Mutating a minibinder against a putative mobilization protein

The target is a putative mobilization protein from Magnetofaba australis, or possibly one domain of it.

Target sequence: MREKIAKYQREERDILQKQKKAERNRTMRKHSLMGEWLQSQVDQQRDGWSEEKLIDVLDAFLRNPRDRKLFGLPELEQNND

Starting minibinder: MSSSSSSAEGDAEEAKEFLLVHVWIFSMAQKDLEANGGRLEEDIRDAARSAIENIRRYLRENDSPAARAARGWLEELIEDFEELLAA

All structures and binding effects here are computed rather than measured, and they could be wrong.

1. The first trial is A69E, in the binder's third helix, where A69 has no lasting contact with the target. Predicted binding is essentially unaffected. The glutamate finds no partner either, which probably explains why the added charge matters so little. Elsewhere, binder S50 loses its hydrogen bond to target N64 at no evident cost. The starting design remains the incumbent, meaning the best design so far and the one each new mutation is made on.

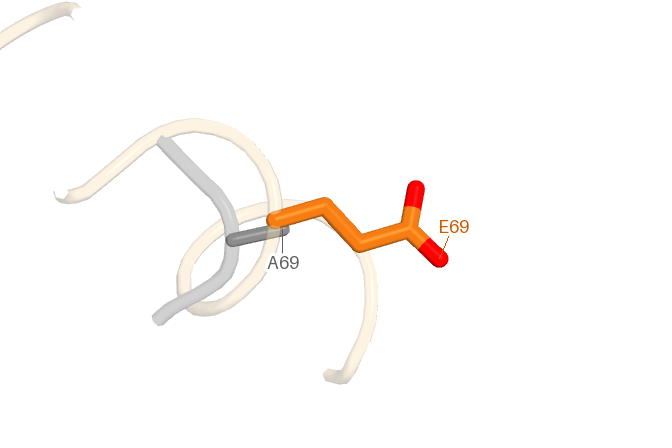
A69E, with the old side chain in gray and the new one in orange; target residues are blue in these close-ups, but none is near enough to appear here. Throughout, dashed lines are the polar contacts of just the one model drawn; the description keeps to bonds found in a majority of the models.

2. S50M changes a serine in the binder's second helix that hydrogen bonds to target N64 and D67. Carrying it, the binder is predicted to attach less firmly. The model cannot place this variant on the target with confidence, so there are no new contacts to read. Methionine is longer and has no hydroxyl, so it likely gives up the hydrogen bonds while crowding a polar spot. The incumbent keeps S50.

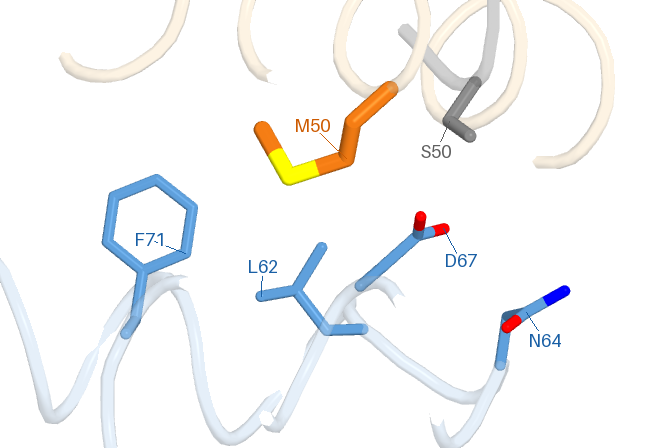
S50M with target L62, N64, D67 and F71.

3. Q30N shortens a glutamine in the binder's first helix that hydrogen bonds to target S32. The model estimates that binding hardly changes. The asparagine only grazes target M28 and S32, while binder H22 gains contact with target F61 and binder E14 loses it. The hydrogen bond from Q30 looks dispensable, but nothing is gained by removing it, so the incumbent stays.

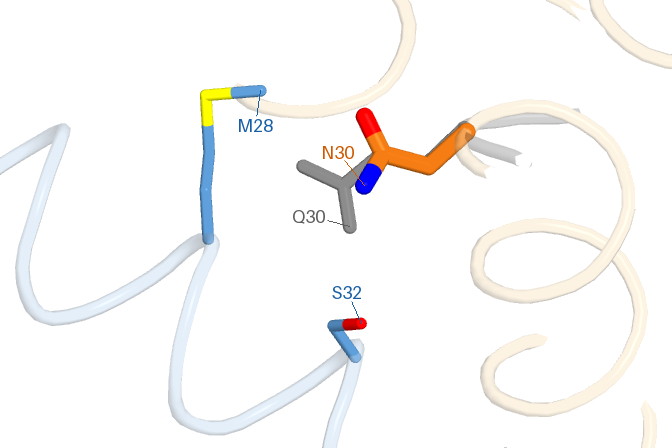
Q30N beside target M28 and S32.

4. L20K replaces a leucine in the binder's first helix that rests against target W37. With it in place, predicted engagement is far worse than the incumbent's, and no reliable bound arrangement emerges. Target M34, W37 and L38 make this a hydrophobic neighborhood. Burying lysine's charge there would mean stripping away its water with little in return, which is the likely problem. The mutation is dropped.

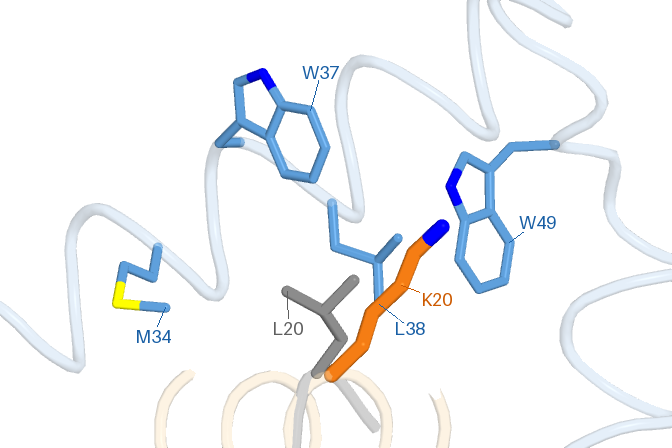
L20K, with the variant laid onto the earlier design's pose, near target M34, W37, L38 and W49.

5. W24H is examined next. Binder W24, in the first helix, lies against target L38, Q39, L54 and F71 and also hydrogen bonds to Q39. Predicted binding is greatly diminished, and the variant's position on the target is uncertain. Histidine can form hydrogen bonds too, but its ring is smaller and more polar, and presumably cannot span the hydrophobic surface that tryptophan covers. W24 stays.

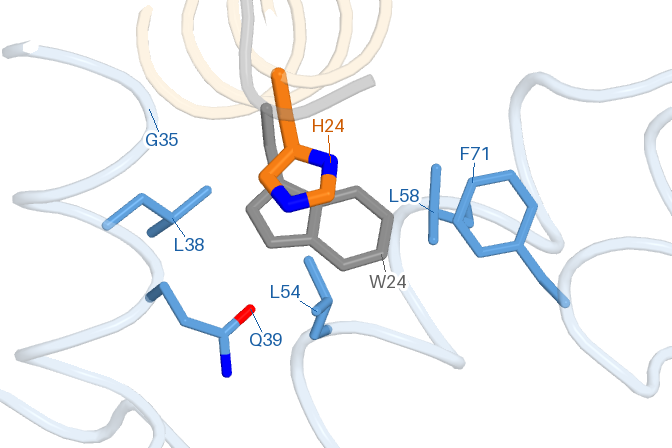
W24H among target G35, L38, Q39, L54, L58 and F71.

6. F18W enlarges an aromatic residue in the binder's first helix that sits against target F61. The binder carrying it is expected to attach much less firmly. With no trustworthy model of the complex, the cause is a guess, but the site may be fitted closely to the shape of a phenyl ring. Swapping one aromatic for another is not necessarily conservative. The incumbent is unchanged.

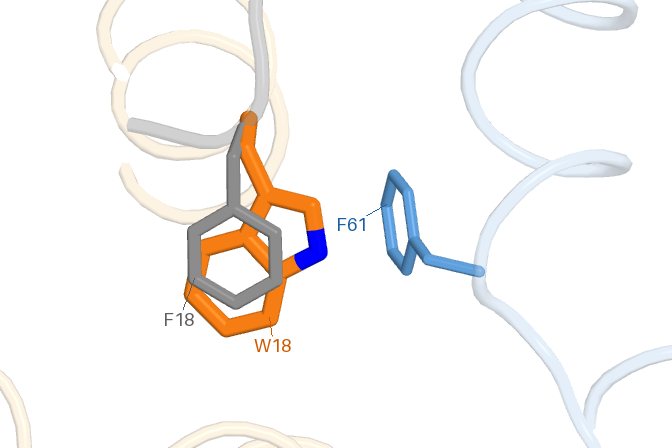
F18W next to target F61.

7. E14P puts proline into the early part of the binder's first helix, where E14 touches target F61. By the model's estimate, binding stays about the same. P14 makes no persistent target contact, but binder V21 and H22 now meet F61, and binder E17 reaches target W49. The hydrogen bond from binder S50 to target N64 disappears. Proline usually disrupts helices, and may be tolerated here because it comes before the main binding stretch. It is not carried forward.

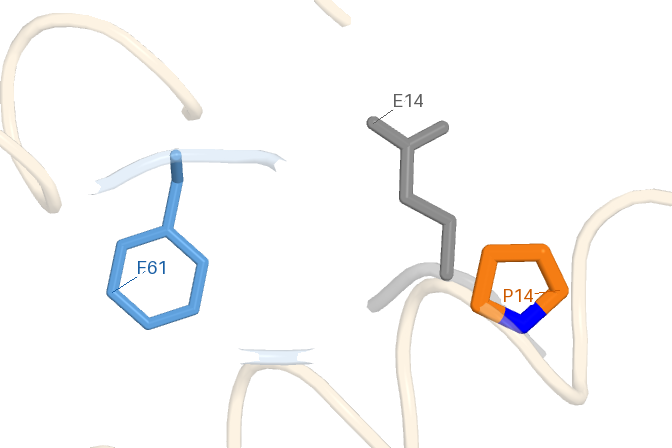
E14P near target F61.

8. H22G removes a side chain in the binder's first helix that only brushes target F61. With glycine there, the target is predicted to be engaged less well than by the incumbent, and the model settles on no convincing complex. So light a contact hardly explains the loss. Glycine's flexibility may destabilize the helix that presents binder V21, V23 and W24 to the target. H22 is retained.

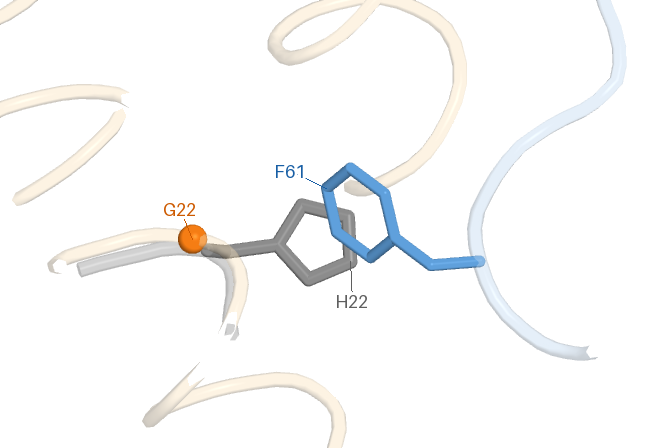
H22G near target F61.

9. N54V is tested in the binder's second helix, where N54 makes glancing contact with target F61 and L62. Computed binding is diminished, and the variant cannot be positioned reliably. The hydrophobic neighbors might seem to invite valine, but it branches right beside the backbone, which suits helices poorly, and it lacks asparagine's polar amide. Either could matter, and the contacts do not settle it. The incumbent stands.

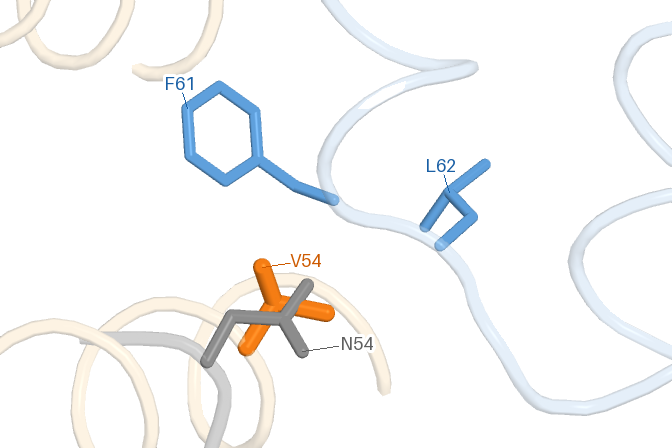
N54V with target F61 and L62.

10. L20W changes the binder's leucine that lies against target W37. Carrying it, the binder is predicted to attach more firmly. The tryptophan keeps the W37 contact and extends to target M34 and L38. In addition, binder W24 and I25 gain contact with target L58, and binder E76 with target T27. Taken with L20K, this suggests a hydrophobic patch that rejects charge and has more surface than leucine can cover. The L20W variant becomes the incumbent.

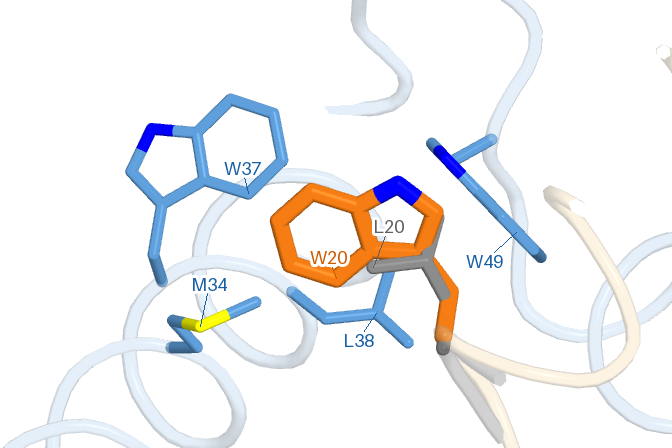
L20W with target M34, W37, L38 and W49.

11. A47I adds bulk in the binder's second helix, where A47 is only just in reach of target D67 and L70. The model estimates that it weakens binding. The isoleucine does settle against L70, but binder I44 loses its own contact with that residue. At target F61, binder H22 gains contact and binder E14 loses it. The new side chain seems to trade one contact for another, and its branching near the backbone may fit the helix badly. The L20W design remains the incumbent.

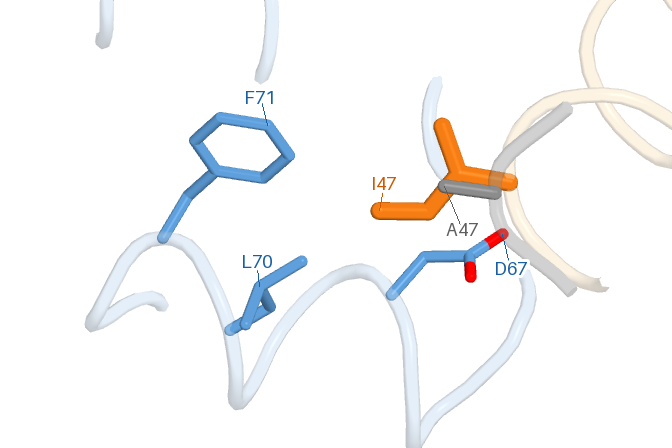
A47I with target D67, L70 and F71.

12. A47L replaces the same binder alanine, with its faint contacts to target D67 and L70. With leucine in place, predicted engagement is better than the incumbent's. L47 lies against target D67 and F71, although binder I44 again loses target L70 and binder W24 loses target L58. Leucine and isoleucine are the same size, so shape is the likely difference. Leucine branches farther from the backbone, sits more easily in a helix and reaches F71, which isoleucine does not. The incumbent is now L20W+A47L.

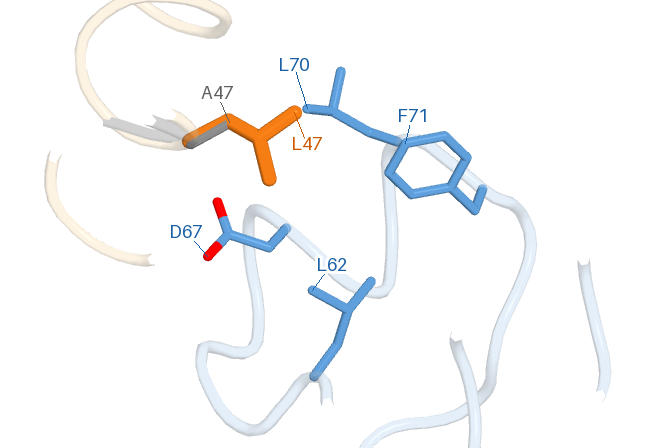
A47L with target L62, D67, L70 and F71.

13. A51S adds a hydroxyl in the binder's second helix, at a position with no consistent target contact. Predicted binding is enhanced. The serine makes no such contact either, but binder V21 gains target W49 and F61, and binder I25 also meets F61. Meanwhile binder E76 loses a salt bridge to target K30, and binder D80 loses contact with target T27. A small shift in how the helices sit could be responsible, though the contacts offer no direct explanation. The incumbent becomes L20W+A47L+A51S.

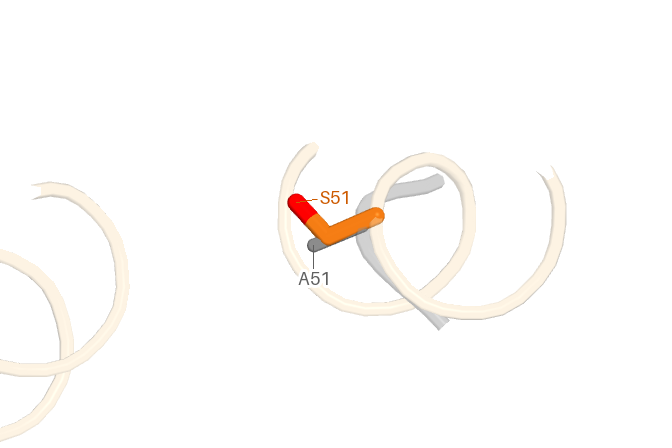
A51S, with no target residue close enough to draw.

14. W24Y substitutes for the binder tryptophan that touches target L38, Q39, L54 and F71 and hydrogen bonds to Q39. The resulting binder is expected to attach far less firmly. Tyrosine keeps L38, L54 and the hydrogen bond, but misses F71. Binder V21 also loses target W49 and F61, and binder H22 loses F61. New contacts from binder E14, I25 and D80, to target F61, L58 and T27 respectively, do not make up for this. Together with W24H, the result suggests that the site needs tryptophan's broad double ring and that the hydrogen bond alone is not enough. The mutation is discarded.

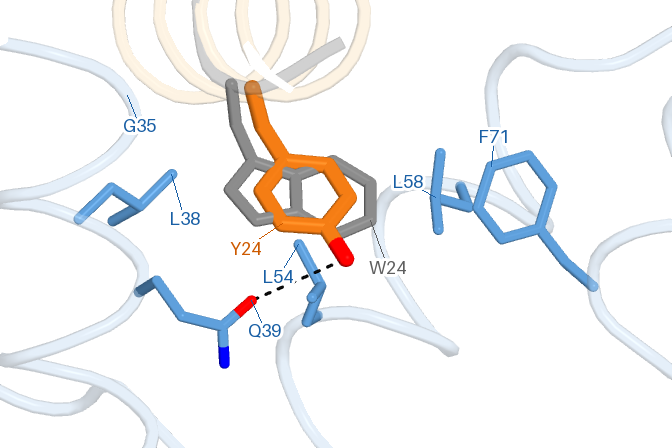
W24Y among target G35, L38, Q39, L54, L58 and F71.

15. F18V puts a small aliphatic side chain in place of the binder phenylalanine that meets target F61. The model estimates a large drop in binding and offers no dependable complex. Valine is hydrophobic, but is probably too short to replace the ring against F61. Since the larger tryptophan also fares badly, this position appears to need a particular size and shape. F18 stays in the incumbent.

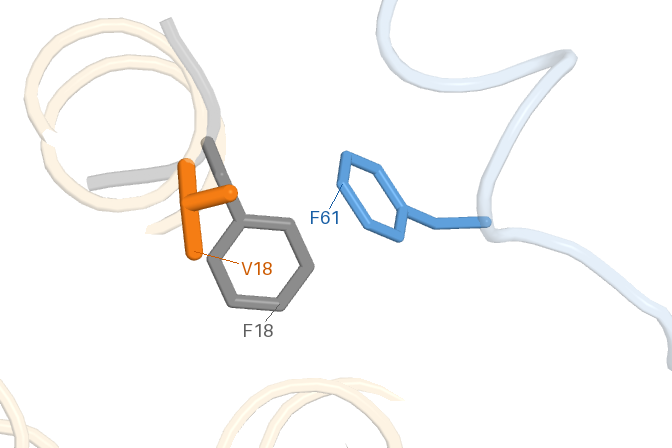
F18V next to target F61.

16. E13R reverses a charge in the binder's first helix, at a residue with no regular target contact. With it in place, predicted engagement is about equal to the incumbent's. The arginine also stays clear of the target, and the only addition is a contact between binder V21 and target L54. The position probably faces solvent, where either charge is acceptable. The mutation is not kept.

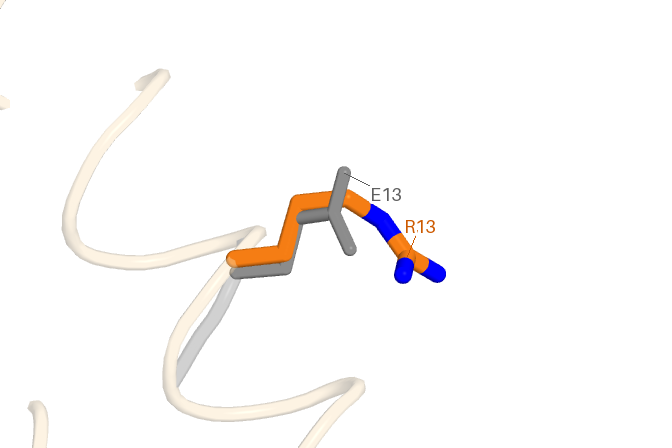
E13R, with no target residue within drawing range.

17. D32N neutralizes an aspartate in the binder's first helix that has no stable contact with the target. Modelled binding is practically unaffected. The asparagine forms no such contact either, and binder V21 again picks up target L54 without clear benefit. This charge seems to contribute little to the interface, and the incumbent stays.

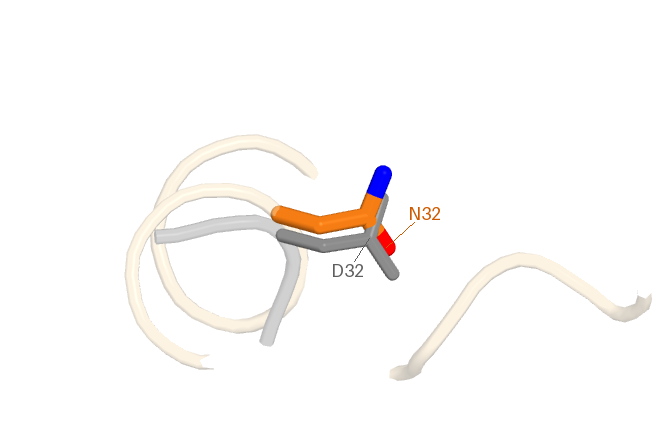
D32N, with no target residue near enough to show.

The best design overall is L20W+A47L+A51S. It is predicted to bind far better than the starting design, and its interface is modelled with confidence.

Final sequence: MSSSSSSAEGDAEEAKEFLWVHVWIFSMAQKDLEANGGRLEEDIRDLARSSIENIRRYLRENDSPAARAARGWLEELIEDFEELLAA

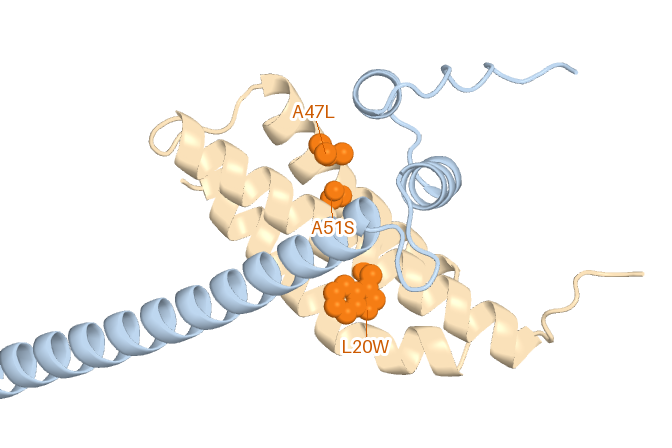
The whole final complex, with the target in pale blue, the binder in pale orange and the side chains that differ from the start as orange spheres.

For this target, the predictions favor well-fitted hydrophobic side chains along the binder's first helix. Position 20 does best with tryptophan, covering target M34, W37 and L38. Position 24 favors tryptophan too, reaching target L38, L54 and F71 while hydrogen bonding to Q39. Position 18 favors phenylalanine against target F61, which binder V21, H22, I25 and N54 also touch.

On the binder's second helix, the predictions favor leucine at 47 against target D67 and F71, a small hydrogen-bonding serine at 50 beside target D67, and serine at 51 for reasons that remain unclear. The final model also has salt bridges from binder E17 to target K53, binder D46 to target R66, and binder E79 and D80 to target R24, though no trial tests them.

The predictions argue against lysine at binder position 20, smaller rings at 24, a larger or smaller side chain at 18, glycine at 22, methionine at 50, and side chains that branch next to the backbone at 47 or 54. The mutations tried at 13, 14, 30, 32 and 69 make little predicted difference, so those positions look like the places with the most freedom.